# A minibinder on the helix and strands of a diguanylate cyclase

The surface we are looking at belongs to a diguanylate cyclase from Herbaspirillum rubrisubalbicans. A helix at the start of the chain lies beside a set of strands, forming a largely hydrophobic patch with charged residues around its rim. A helical minibinder of 72 residues covers it. Every structure and outcome here comes from computational prediction, and none has been tested experimentally.

Here is the target, possibly one domain of the full protein: MINLINLMKLALQHASRSESALSLVMFDVDFFKKYNDLYGHIQGDYCPQDIARTVRSAQRCHGDLAARYGGEEFVLLLPDTDLAGAHRLAQKVVDDVRALKIPYEGNAAGVVTLSARVASCVPRAGPTREMNRTTPACSTA

And here is the starting binder: SEEELRKAIEELRKELEEAEKSGASEAERQLIFAMLRMLAMFVRNNPELRKDVMALAERFPRERSQIEAIFQ

This is the structural model for those sequences.
Amino acid sequence: MINLINLMKLALQHASRSESALSLVMFDVDFFKKYNDLYGHIQGDYCPQDIARTVRSAQRCHGDLAARYGGEEFVLLLPDTDLAGAHRLAQKVVDDVRALKIPYEGNAAGVVTLSARVASCVPRAGPTREMNRTTPACSTA
Amino acid sequence: SEEELRKAIEELRKELEEAEKSGASEAERQLIFAMLRMLAMFVRNNPELRKDVMALAERFPRERSQIEAIFQ
Repeated sequence: MINLINLMKLALQHASRSESALSLVMFDVDFFKKYNDLYGHIQGDYCPQDIARTVRSAQRCHGDLAARYGGEEFVLLLPDTDLAGAHRLAQKVVDDVRALKIPYEGNAAGVVTLSARVASCVPRAGPTREMNRTTPACSTA
Repeated sequence: SEEELRKAIEELRKELEEAEKSGASEAERQLIFAMLRMLAMFVRNNPELRKDVMALAERFPRERSQIEAIFQ
């Protein structure tokens, strides 16, 4: 966990030097406390392991980082990835987890699902060398 | 963990203060804001830490709404 924050800082610094997009995707397992209440602690440990494997499988190349944050939250840090690309990858992960069809009667879908949030940023070099344009563009989904 | 996030917010607060004293470039200030925005994703469900993040966001009045959107 400490390493994730440091890696985010380093990735932002690198993206600034490269004037490239950096995106962060955070996934939460929907209604996970209720899942543990219904199915017990042992089953509740296996579900996040399957999800973690799915999140790690979404890593491409170019230094993508997958990490688990807390018991039911997962993170993808995606260099060279703009908001649209991050949304597409986030949607793919959400769809892949739903396709695992892990039973969950406490969810209206009948299976375990994820929710995703995306933040994207294009940090830029300072204005001393750039012409008449430039505010770093950062967006949140 | 909450303690790690609290330390990260405090470190960012110190970086912003130093940047303001030294007359840092707008690009440097925006890098600090990008980190603040990403930290906001991690603290969105913690009311105490949300307040700490919002206090820093006040230093970025044009961009503050981006943090507010994360907390909606």

Each variant is built on the best design so far, which we call the reference, and compared with it.

## The two helices facing the target

Upon p.Glu4Ile/p.Leu5Tyr, the complex is predicted to form about as readily as with the starting design. Binder Glu4 lies against target Met1 and Ile2, while Leu5 only grazes Ile5 and Tyr69. In the variant the binder shifts: Ile4 meets target Met26 and Tyr69, and Tyr5 reaches Met26 and hydrogen bonds to Arg117. Meanwhile, the binder's second helix gives up contacts with target Leu22 and Ser120. Gains and losses seem to cancel, and the reference stays.

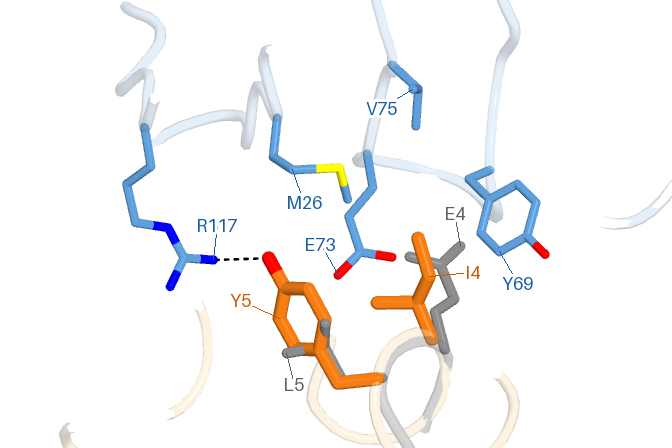
The p.Glu4Ile/p.Leu5Tyr site, with the old binder laid onto the new pose, old side chains in gray, new ones in orange, and target Met26, Tyr69, Glu73, Val75 and Arg117 in blue. Each close-up shows one of several predicted models, with close polar atoms joined by dashes; some don't hold up in repeat predictions, and the text doesn't count them.

In comparison to the reference, the binder carrying p.Arg37His shows a predicted loss of affinity. Arg37, on the second helix, hydrogen bonds to the backbone of target Ser120, whereas the histidine variant has no reliable placement. Perhaps the shorter, polar ring loses that bond without offering enough in exchange. We keep arginine.

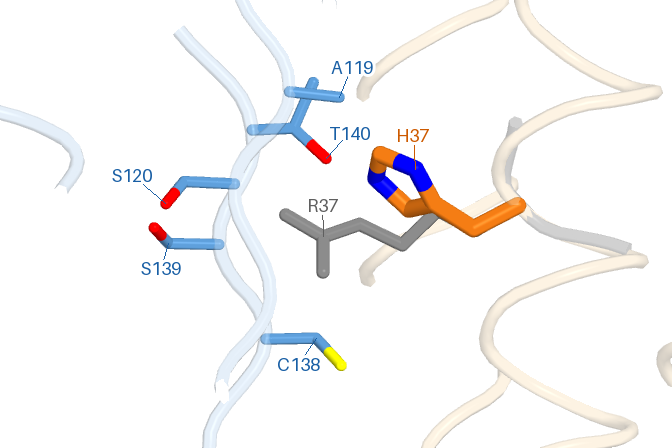
The p.Arg37His variant laid onto the earlier pose, beside target Ala119, Ser120, Cys138, Ser139 and Thr140.

The substitution p.Ser1His is predicted to enhance affinity. At the very start of the binder, serine hardly reaches target Met1 and Tyr69, but histidine rests against both. The larger ring plausibly covers surface that serine leaves open. This variant becomes the reference.

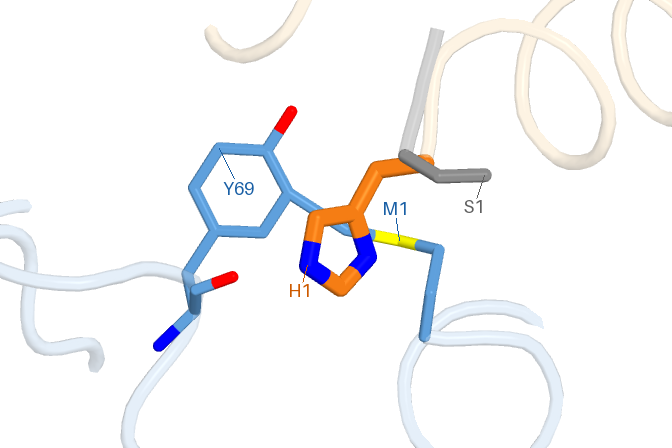
The p.Ser1His site with target Met1 and Tyr69.

## Along the target's first helix

With p.Leu39Ile, predicted binding comes out about equal to the reference. Leucine and isoleucine alike only brush target Ile5 from the binder's second helix, though binder Met35 now touches Ile5 too. Moving a branch in a hydrophobic side chain appears to matter little here, and leucine stays.

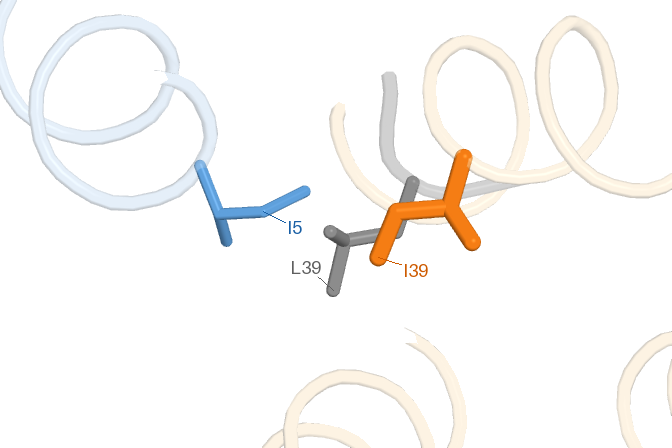
The p.Leu39Ile site with target Ile5.

The p.Leu5Lys variant loses a great deal of predicted affinity. Leu5, on the binder's first helix, only skims target Met1, Ile5 and Tyr69, yet with lysine no dependable complex emerges. Such light contacts hardly explain so large a drop. A charge may be unwelcome beside these mostly nonpolar residues, or leucine may help hold the binder's own helices together. We retain it.

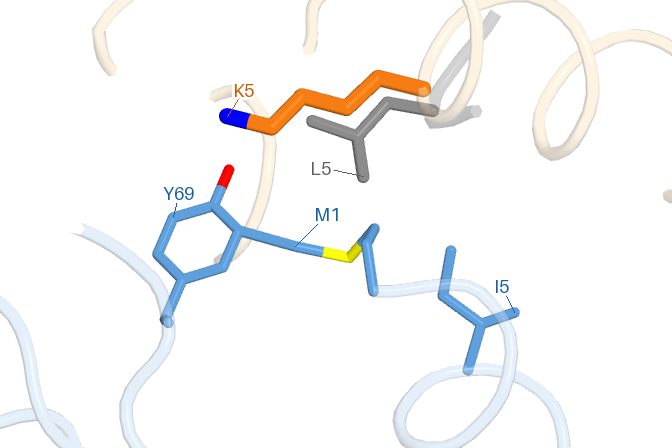
The p.Leu5Lys variant laid onto the earlier pose, beside target Met1, Ile5 and Tyr69.

With p.Met35Thr/p.Ile67Val, the binder is expected to bind the target more avidly. Met35 lies across target Met8, Lys9 and Leu12, and the smaller threonine keeps only Lys9 and Leu12. Binder Leu39 now settles on Met8 and Phe42 on Ile5, while contacts from binder Ala8 and Ala34, and that of Phe42 with target Val75, fall away. Position 67, on the fourth helix, makes no lasting target contact either way. The second helix may seat better, but we cannot credit either substitution alone. Both enter the reference.

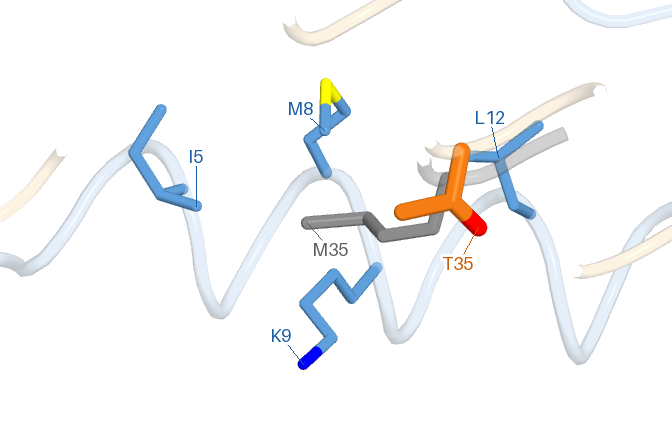
The p.Met35Thr site with target Ile5, Met8, Lys9 and Leu12.

Upon p.Leu5Lys/p.Glu26Trp, the modelled complex forms less readily. Binder Leu5, which by now rests on target Ile5, gives way to a lysine lying against Tyr69. Position 26, on the second helix, has no persistent target contact as either residue. Binder Asn45 gains a hydrogen bond to target Glu73, but Leu31 leaves target Gln13 and Leu39 leaves Met8. Given its earlier result alone, lysine is the likelier cause, although tryptophan's effect is not isolated. Neither is kept.

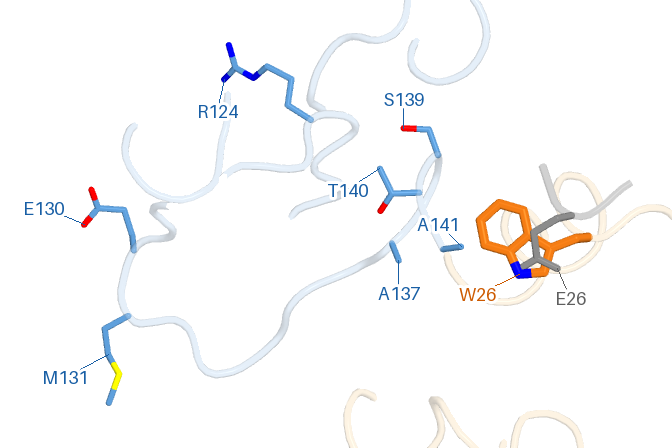
The p.Glu26Trp site, with target Arg124, Glu130, Met131, Ala137, Ser139, Thr140 and Ala141 drawn.

In comparison to the reference, the binder carrying p.Leu39Glu/p.Gln66Ser shows essentially no change in predicted affinity. Leu39 sits on target Ile5 and Met8, whereas glutamate only grazes these and Lys9. On the fourth helix, serine loses the contact Gln66 makes with target Pro136. Elsewhere, binder Met38 picks up Ser120 and Leu31 lets go of Gln13. The nearby positive charge of Lys9 may make glutamate tolerable, though no salt bridge appears. The reference stands.

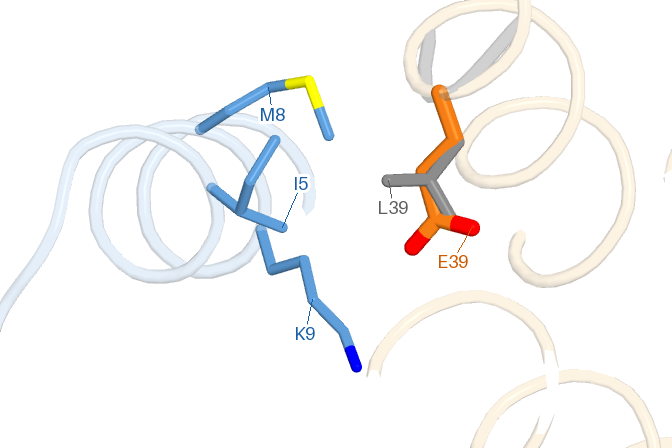
The p.Leu39Glu site with target Ile5, Met8 and Lys9.

## Over the strands and their edges

The substitution p.Gln66Arg is predicted to preserve affinity. The binder trades glutamine's packing on target Pro136 for a salt bridge to Glu130. An ion pair at the edge of an interface competes with water, which may be why it brings no net benefit. Glutamine remains.

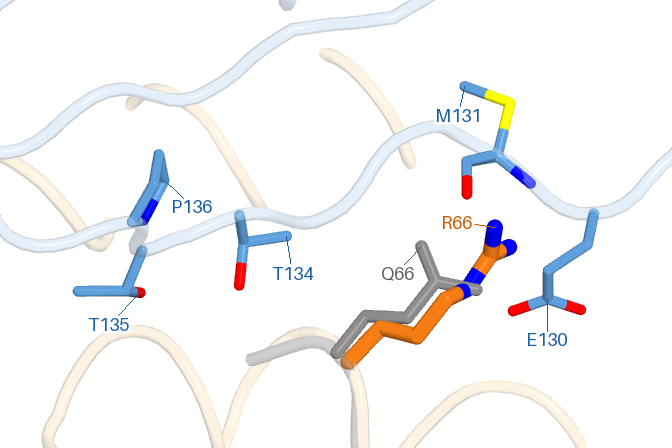
The p.Gln66Arg site with target Glu130, Met131, Thr134, Thr135 and Pro136.

With p.Arg44His, computed binding comes out roughly level with the reference. Binder Arg44, on the second helix, forms salt bridges with target Asp28 and Glu73 and touches Met26, but it also presses against the like-charged Arg117. Histidine keeps only the packing on Arg117, while binder Asn45 gains a hydrogen bond to Glu73. Attraction and repulsion are probably removed together, and arginine stays.

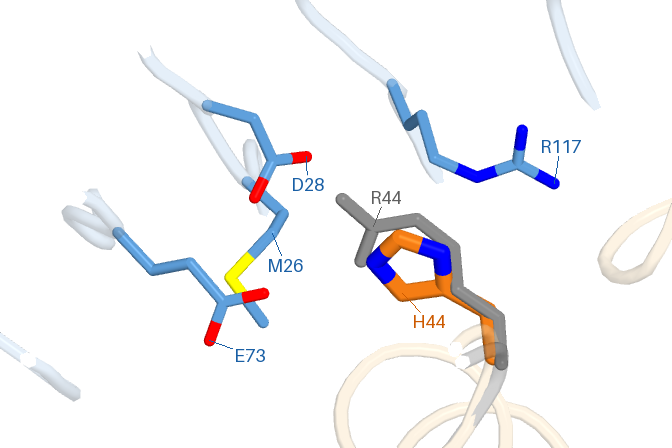
The p.Arg44His site with target Met26, Asp28, Glu73 and Arg117.

The p.Met41Lys variant suffers a large loss of predicted affinity. Binder Met41 lies on the target's strands, against Leu24, Arg117, Val118 and Ala119, and with lysine the binder finds no convincing position. The side chains are similar in length, so charge is the likely problem: lysine would have to shed water on a hydrophobic floor, next to a positive arginine. We keep methionine.

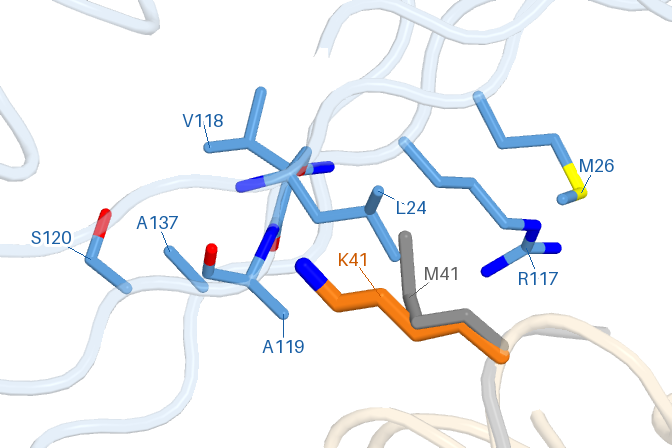
The p.Met41Lys variant laid onto the earlier pose, beside target Leu24, Met26, Arg117, Val118, Ala119, Ser120 and Ala137.

## Around target Lys9

With p.Leu39Lys, the binder is expected to bind far less avidly. In the reference, Leu39 covers target Ile5 and Met8; with lysine, the placement becomes uncertain. Recall that isoleucine is tolerated here, as is glutamate when paired with p.Gln66Ser. This suggests that the sign of the charge matters, with target Lys9 repelling another lysine. Leucine is retained.

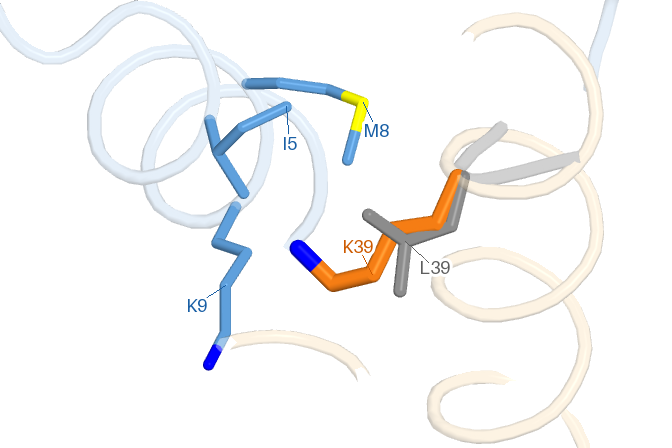
The p.Leu39Lys variant laid onto the earlier pose, beside target Ile5, Met8 and Lys9.

Upon p.Glu15Phe, the complex is predicted to form much less readily. Glu15, on the binder's first helix, makes a salt bridge with target Lys9, and the phenylalanine variant yields no trustworthy arrangement. The ring cannot replace that charge pairing, and its bulk may add to the trouble. Glutamate stays.

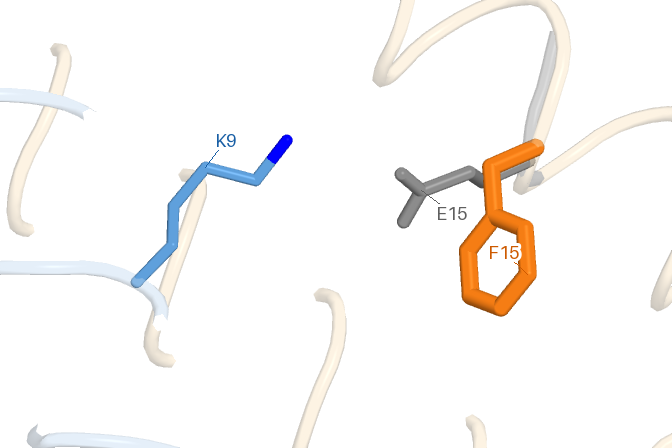
The p.Glu15Phe variant laid onto the earlier pose, beside target Lys9.

## The second helix and its preceding loop

In comparison to the reference, the binder carrying p.Arg37Phe shows a large gain in predicted affinity. Arginine's hydrogen bond to the target Ser120 backbone goes, and phenylalanine nestles among Ala119, Cys121, Cys138, Ser139 and Thr140. Binder Ala34 also gains contact with target Pro123, and Met38 with Ser120, although Arg44 loses its salt bridge to Asp28. So the backbone bond is dispensable. These small, uncharged residues seem to suit a broad hydrophobic ring, a role the smaller, more polar histidine apparently cannot fill. This is our new reference.

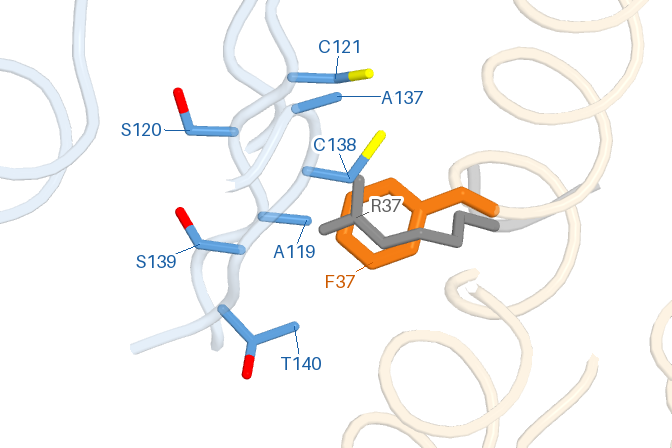
The p.Arg37Phe site with target Ala119, Ser120, Cys121, Ala137, Cys138, Ser139 and Thr140.

The substitution p.Met38Ala is predicted to reduce affinity sharply. Binder Met38 spans the target's helix and strands, touching Met8 and Leu12 on one side and Leu24, Ala119 and Ser120 on the other. With alanine, no clear binding position is found, presumably because a methyl group leaves the middle of the interface unfilled. Methionine is kept.

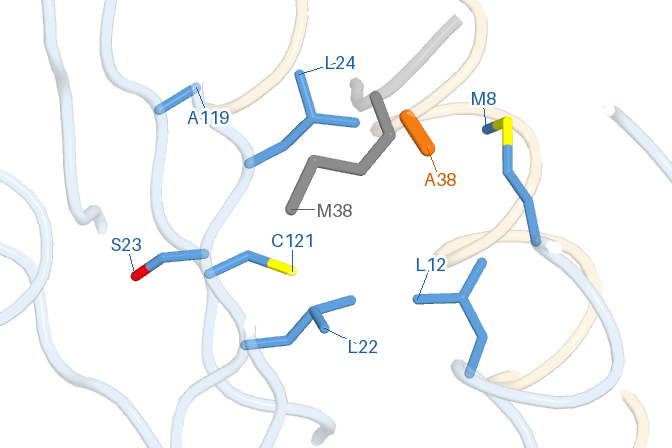
The p.Met38Ala variant laid onto the earlier pose, beside target Met8, Leu12, Leu22, Ser23, Leu24, Ala119 and Cys121.

With p.Ser25Pro, predicted binding comes out much like that of the reference. Neither residue holds a contact with the target from this binder loop, so restricting the backbone here seems to matter little. Serine remains.

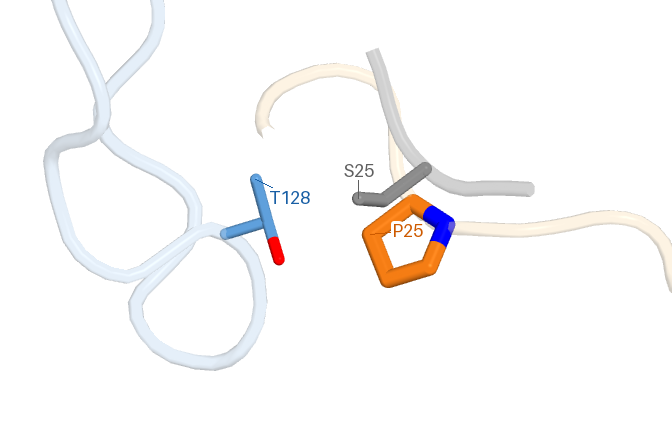
The p.Ser25Pro site, with target Thr128 drawn.

## The interface as a whole

The best design carries p.Ser1His/p.Met35Thr/p.Arg37Phe/p.Ile67Val. It is predicted to bind far better than the starting design, and its interface is modelled with confidence.

Its sequence is: HEEELRKAIEELRKELEEAEKSGASEAERQLIFATLFMLAMFVRNNPELRKDVMALAERFPRERSQVEAIFQ

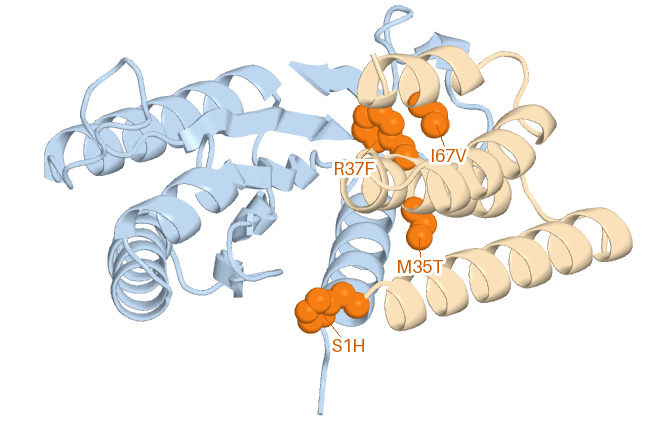
The whole final complex, with the target in pale blue, the binder in pale orange, and side chains that differ from the start as orange spheres.

What does this target want? The predictions favor a hydrophobic face on the binder's second helix. That means phenylalanine at 37, against target Ala119, Cys121 and Cys138 through Thr140, a long nonpolar side chain at 38 between helix and strands, and another at 41 over Leu24 and Val118. Binder Phe42 extends this face across target Leu4, Ile5, Met8, Leu24, Met26 and Tyr69, though no variant tests it.

At the rim, the predictions favor glutamate at binder position 15, which joins Glu11 in pairing with target Lys9, and leucine or isoleucine at 39. Histidine at 1 helps when introduced, although it is not among the final model's steady contacts, and Thr35 and Val67 are supported only as a pair. Binder positions 25, 44 and 66 accept the alternatives tried, and the salt bridges at 44 and 66 bring no evident advantage.

What the predictions disfavor is lysine at binder positions 5, 39 or 41, histidine at 37, phenylalanine in place of Glu15, and shrinking Met38 to alanine.